Student: The target is an HTH hxlR-type domain-containing protein from Bacilli, with this sequence: MTRKIYNCENGCAVESTLQIISGRWKSVILYHLMFDGELRYNELQKFIPGITRRMVSLQLKDLETDGLIYRKVVQEKPLQVVYGMTNYGNSLKNIIELLYHWGEDFNHKNAGKLEEESLTGY

The starting design is an 80-residue minibinder: SEEEERRRRQEAAVAEAAEIIAKLRKSFERHNRAAYEKYVASGGDSEEATSYFQYRLKRHAKIFKNQVKSVLKDLAEALQ

Computed backbone of the complex, before any changes:
Amino acid sequence: MTRKIYNCENGCAVESTLQIISGRWKSVILYHLMFDGELRYNELQKFIPGITRRMVSLQLKDLETDGLIYRKVVQEKPLQVVYGMTNYGNSLKNIIELLYHWGEDFNHKNAGKLEEESLTGY
Amino acid sequence: SEEEERRRRQEAAVAEAAEIIAKLRKSFERHNRAAYEKYVASGGDSEEATSYFQYRLKRHAKIFKNQVKSVLKDLAEALQ
């Protein structure tokens, strides 16, 4: 509810979709939960190089608020939680796959232009 | 004992790192399988399919190496 979502009076559903999955990390998190299964908080951080603990927390909160992922406590001491895709969130799977494939094709076609700037970052 | 508890914490840290690395390896193998399948579907004769397969293999190997490096860095800190 803290983000602007599709205004029915204006009618552009593409904007609604982008508002839900846009941001530096949301689509990448969804990708990993869809294809790598339930992941713990620290596992997500390791799957996505460069994401900070704070950014993981912020993005997961938004995704949970939008009903796309669930949070499940699996141990209390120490506290351990896992995150996974809801049924509603999984309806985005085809969209995420298309984004992934287009990006891989783009990166491949532009590998000489993107080399070193995109691939190492360390 | 204090020594026994320290040993248990270190063993837990090693087990945790191994579990994460195993999941990362499984993800890396899935990405390699996708590239291999595209290469095979093209019949293996296309220069584009070969280039795509080599690019994806190189890219995902680099990602995997960086992921493992991050896990091992955390493990080293936990063993101090």

Where do they meet?

Tutor: Two binder helices lie across a surface that mixes charged and aromatic residues. Helix 1 meets the target's Y31, F35, D36, R40, E43 and F47, while helix 2 reaches from the target's Y100, E104 and H108 over to its K46. All the structures and binding outcomes here are computed predictions, not measurements.

Student: What does D74G, late in helix 2, do?

Tutor: Computed binding goes down sharply from the start. The binder's D74 forms a salt bridge with the target's K46, and with glycine there the complex has no reliable predicted arrangement. Both the missing charge and glycine's tendency to loosen helices could contribute.

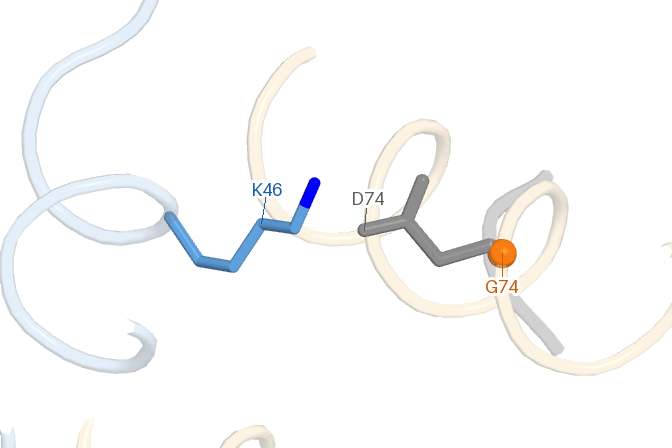
D74G is overlaid on the earlier design's pose, with the old side chain in gray, the new residue in orange and the target's K46 in blue. Only one of the repeated predictions is pictured each time, with dashes for its possible hydrogen bonds; the text goes by what most predictions agree on, which may be fewer bonds.

Student: And N66G, in the same helix?

Tutor: Predicted binding is improved, making this the best design so far, and N66G is carried forward. Neither residue keeps a steady contact with the target. Elsewhere, the binder's I20 loses its packing against the target's E43, and the binder's Y52 and R56 lose hydrogen bonds. The contacts do not explain the gain.

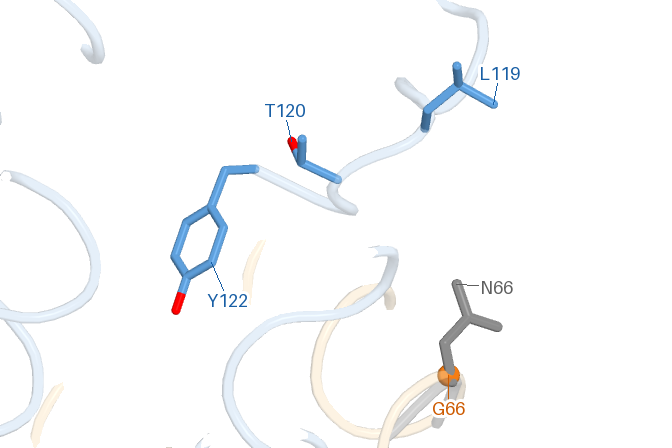
N66G is shown with the target's L119, T120 and Y122.

Student: How does H60M in helix 2 fare?

Tutor: It scores far below the best design so far. The binder's H60 hydrogen-bonds to the target's Y100 and E104, whereas the methionine design cannot be placed with confidence. Methionine lacks the ring nitrogens that probably suit these polar partners.

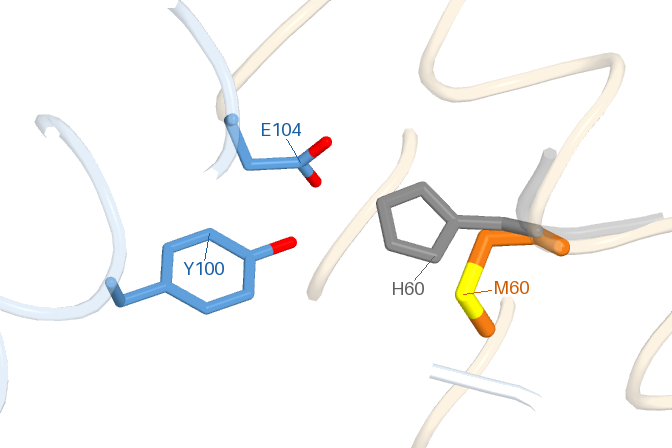
H60M is overlaid on the earlier pose beside the target's Y100 and E104.

Student: What about D74N?

Tutor: This is a much poorer predicted binder, with no dependable binding geometry. Asparagine is about the size of aspartate but cannot form its salt bridge with the target's K46. Taken with D74G, that suggests the negative charge itself matters.

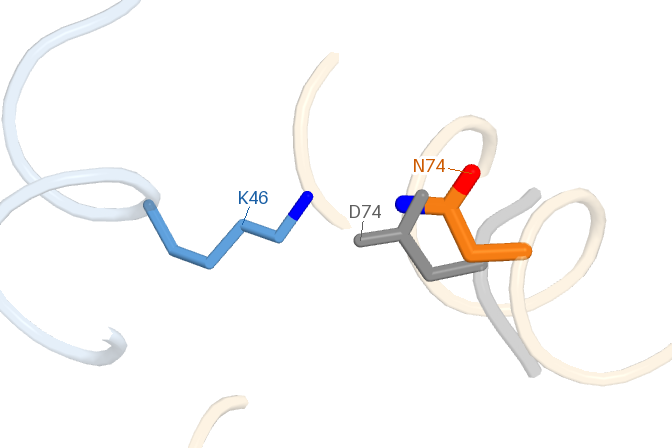
D74N is superimposed on the earlier pose next to the target's K46.

Student: What happens with I63E in helix 2?

Tutor: Predicted binding is greatly reduced. In the best design so far, the binder's I63 rests against the target's Y122, in a loop. With glutamate the binder's placement is uncertain, plausibly because a charged group is a poor replacement for a nonpolar surface against that ring.

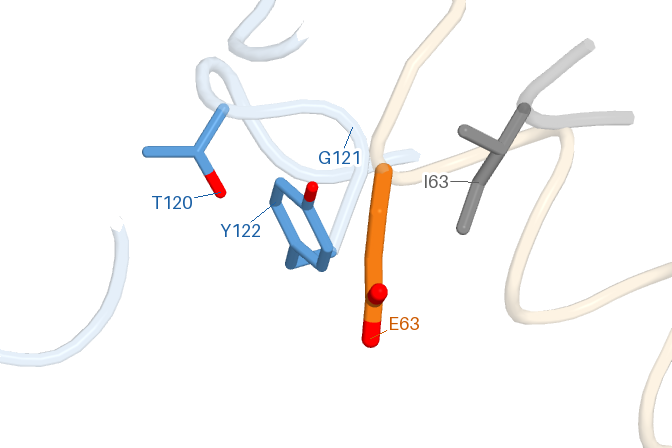
I63E is laid onto the earlier pose with the target's T120, G121 and Y122.

Student: And I63L, at the same position?

Tutor: It also scores far below the best design so far, and no trustworthy pose emerges. Leucine is nonpolar too, so charge cannot explain both results. The fit against the target's Y122 may depend on the shape of isoleucine, which branches closer to the backbone.

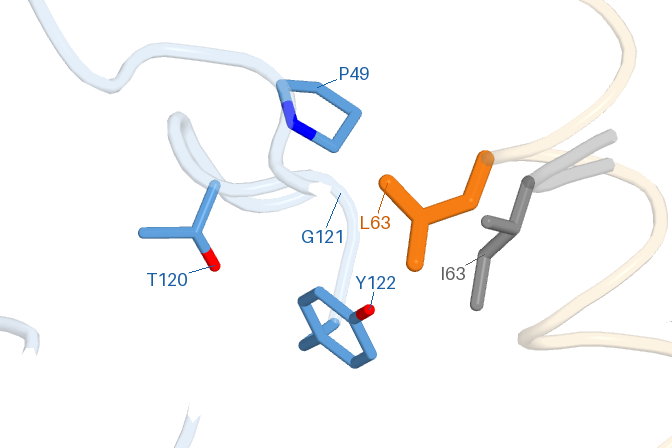
I63L is laid onto the earlier pose with the target's P49, T120, G121 and Y122.

Student: What does R30Y do in helix 1?

Tutor: Computed binding goes down. The binder's R30 forms a salt bridge with the target's D36, lies against its F35 and hydrogen-bonds to that residue's backbone. Tyrosine only grazes F35. The binder's R56 regains a hydrogen bond to the target's Y100, but this apparently does not make up for arginine's reach and charge.

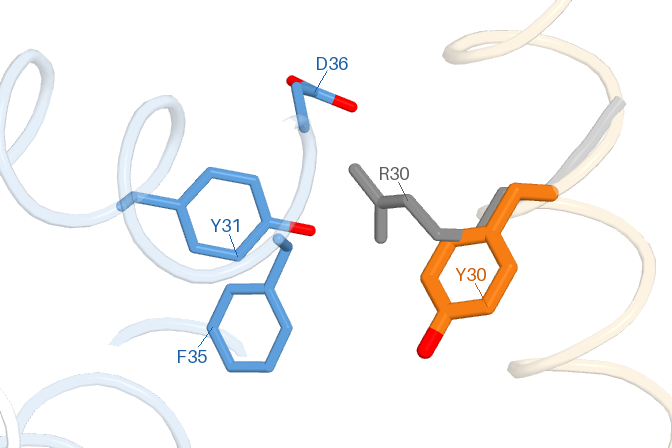
R30Y is shown with the target's Y31, F35 and D36.

Student: How does Y55Q in helix 2 compare?

Tutor: It is expected to be a much weaker binder. The binder's Y55 sits against the target's N107 and H108, and the glutamine design has no well-defined place on the target. A flexible amide probably cannot replace the broad face of the ring.

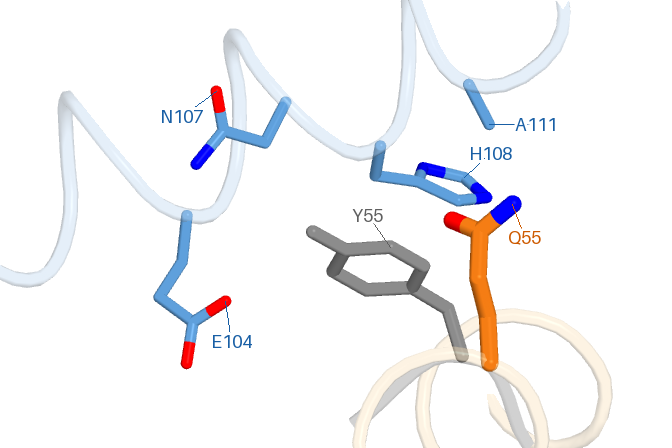
Y55Q is overlaid on the earlier pose with the target's E104, N107, H108 and A111.

Student: What about L24G in helix 1?

Tutor: Computed binding goes down steeply, and the predicted arrangement is unreliable. The binder's L24 makes a hydrophobic contact with the target's F47. Glycine has no side chain to offer that ring and may also destabilize the helix.

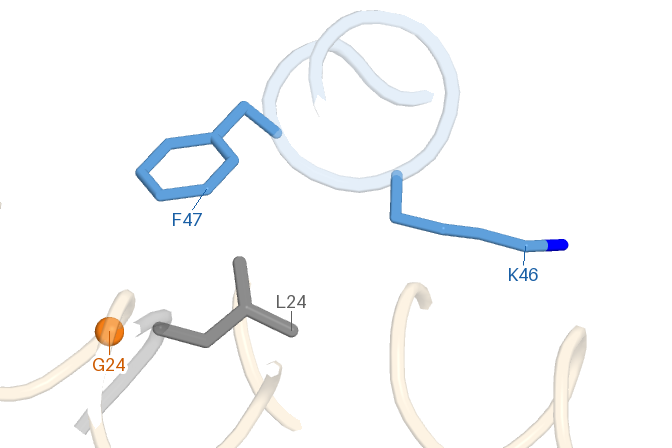
L24G is superimposed on the earlier pose beside the target's K46 and F47.

Student: What is the effect of Q67E in helix 2?

Tutor: The design is a poorer predicted binder. The binder's Q67 hydrogen-bonds to the backbone of the target's F47, while glutamate only brushes K46 and F47. Glutamine's amide can donate a hydrogen bond and a charged glutamate cannot, which likely explains the difference.

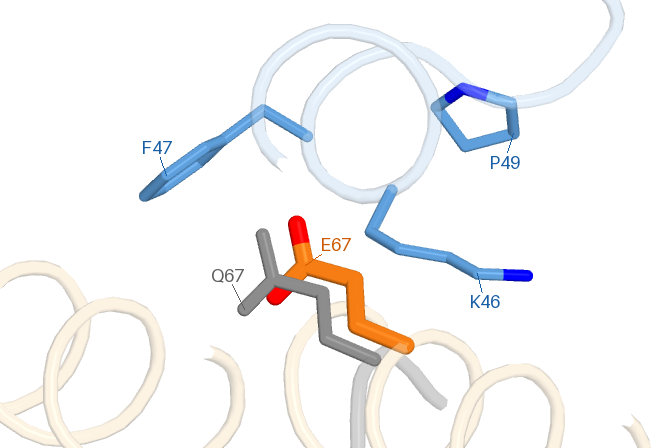
Q67E is shown with the target's K46, F47 and P49.

Student: How does H60V turn out?

Tutor: Predicted binding is greatly reduced, with no convincing pose. Valine cannot reproduce histidine's hydrogen bonds to the target's Y100 and E104. Since methionine fares similarly, the position seems to need histidine's polarity, its flat shape or both.

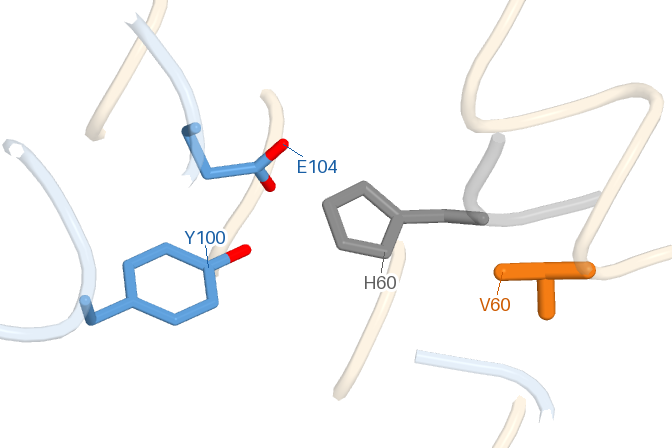
H60V is overlaid on the earlier pose with the target's Y100 and E104.

Student: And Y52Q, early in helix 2?

Tutor: That design scores far below the best design so far. The binder's Y52 lies against the target's E104 and H108, and with glutamine the complex cannot be modelled confidently. As at binder position 55, a large ring seems to suit this target helix.

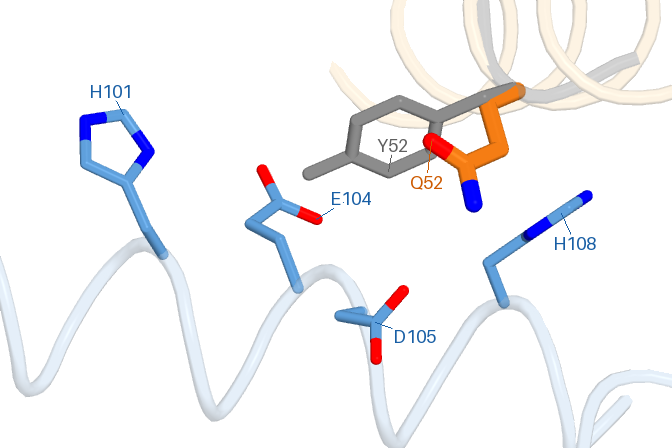
Y52Q is laid onto the earlier pose with the target's H101, E104, D105 and H108.

Student: What does E16M do in helix 1?

Tutor: Predicted binding is essentially unchanged, and the edit is not kept. The binder's E16 has a salt bridge to the target's R40 and a hydrogen bond to its N42, while methionine hardly reaches either. Those contacts may be dispensable because the binder's E19 also pairs with R40.

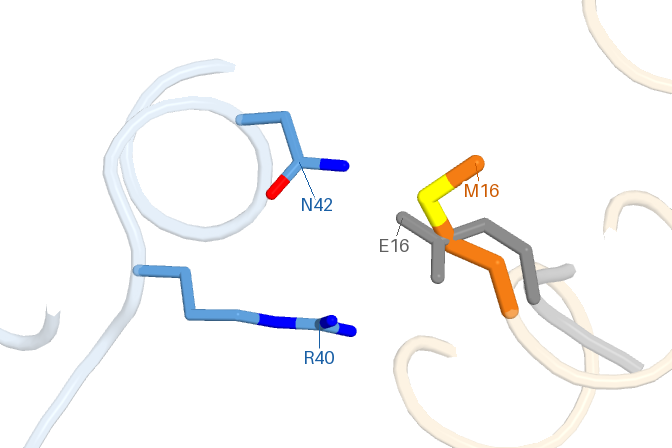
E16M is shown with the target's R40 and N42.

Student: What about K38R, toward the end of helix 1?

Tutor: Computed binding goes up, so K38R joins N66G in the best design so far. Lysine has no steady partner on the target, but arginine hydrogen-bonds to the target's H101, perhaps thanks to its longer reach and broad hydrogen-donating tip. New packing may help too: the binder's H31, Y52 and R59 now meet the target's Y122, D105 and L119, respectively.

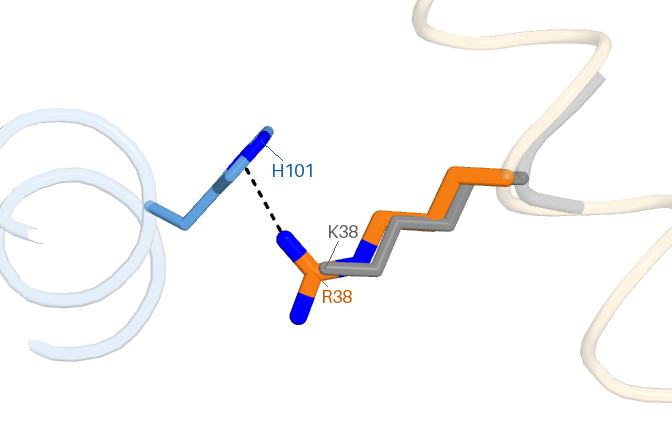
K38R is shown with the target's H101.

Student: How does S51E, early in helix 2, fare?

Tutor: It gives a better predicted binder, which becomes the best design so far. Serine already hydrogen-bonds to the target's H108, and the longer glutamate keeps such a bond while also resting against that residue. The binder's Y52 trades packing against the target's E104 for a hydrogen bond to its backbone, and the binder's Y55 loses contact with the target's N107. The fuller contact with H108 is a plausible source of the gain.

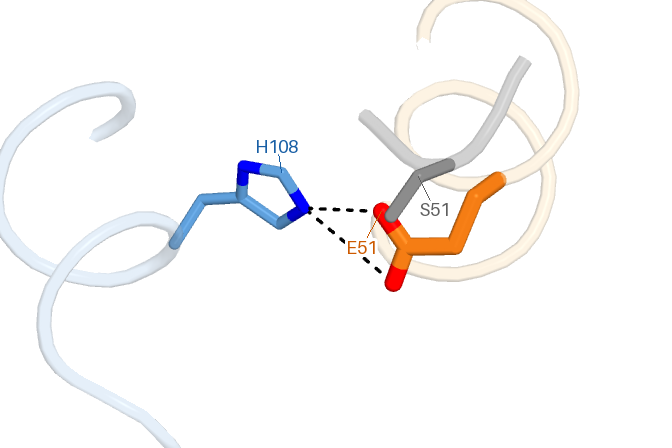
S51E is shown with the target's H108.

Student: What happens with K23V in helix 1?

Tutor: Predicted binding is about the same, so lysine stays. Valine preserves the packing against the target's E43 and F47. It gives up the salt bridge to E43 but also removes a positive charge near the target's R40. Elsewhere, the binder's E19 no longer crowds the like-charged E43, while the binder's Y52 and Q67 lose hydrogen bonds to the target's backbone. These effects may roughly cancel.

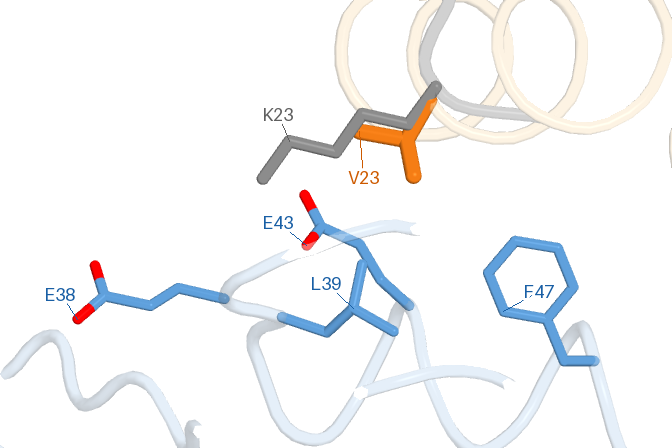
K23V is shown with the target's E38, L39, E43 and F47.

Student: And L24A?

Tutor: This design is expected to be a far weaker binder. Leucine now contacts both K46 and F47 of the target, whereas alanine reaches only F47. The binder's K23 and H31 lose packing against the target's F47 and Y122, respectively, and the binder's Y52 loses its bond to the target's E104 backbone. A hydrogen bond gained between the binder's H60 and the target's Y100 does not compensate. Together with L24G, this suggests that position 24 needs hydrophobic bulk.

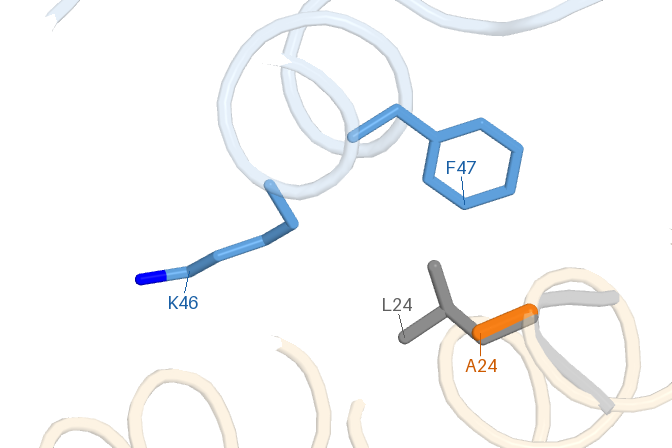
L24A is shown with the target's K46 and F47.

Student: Which design is best overall?

Tutor: The one carrying K38R, S51E and N66G, a far better predicted binder than the start, with a confidently modelled interface: SEEEERRRRQEAAVAEAAEIIAKLRKSFERHNRAAYERYVASGGDSEEATEYFQYRLKRHAKIFKGQVKSVLKDLAEALQ

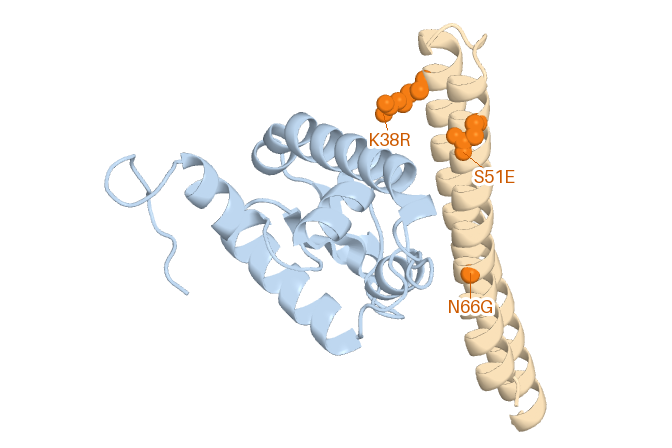
The whole final complex is shown with the target in pale blue, the binder in pale orange and the edits K38R, S51E and N66G as orange spheres.

Student: So what does this target want from a binder?

Tutor: The predictions favor well-fitted side chains against the target's rings. On the binder, that means a bulky leucine at 24 for the target's K46 and F47, isoleucine in particular at 63 for its Y122, and tyrosines at 52 and 55 around its H108. Histidine is favored at binder position 60, although in the final model it rests against the target's Y122, so its earlier hydrogen bonds may not be the whole reason.

Among polar contacts, they favor a negative charge at binder position 74 for the target's K46, arginine at 30 for its F35 and D36, and a hydrogen-bond donor at 67 for its F47 backbone. Arginine at 38 and glutamate at 51 improve predicted binding while engaging the target's H101 and H108. Glycine at 66 is also preferred, without a clear explanation, and binder positions 16 and 23 each tolerate the nonpolar replacement tried.

The predictions argue against shrinking the binder's L24, reshaping I63, exchanging the rings of Y52 or Y55 for glutamine, making H60 nonpolar, turning Q67 into an acid, or removing the charge from R30 or D74.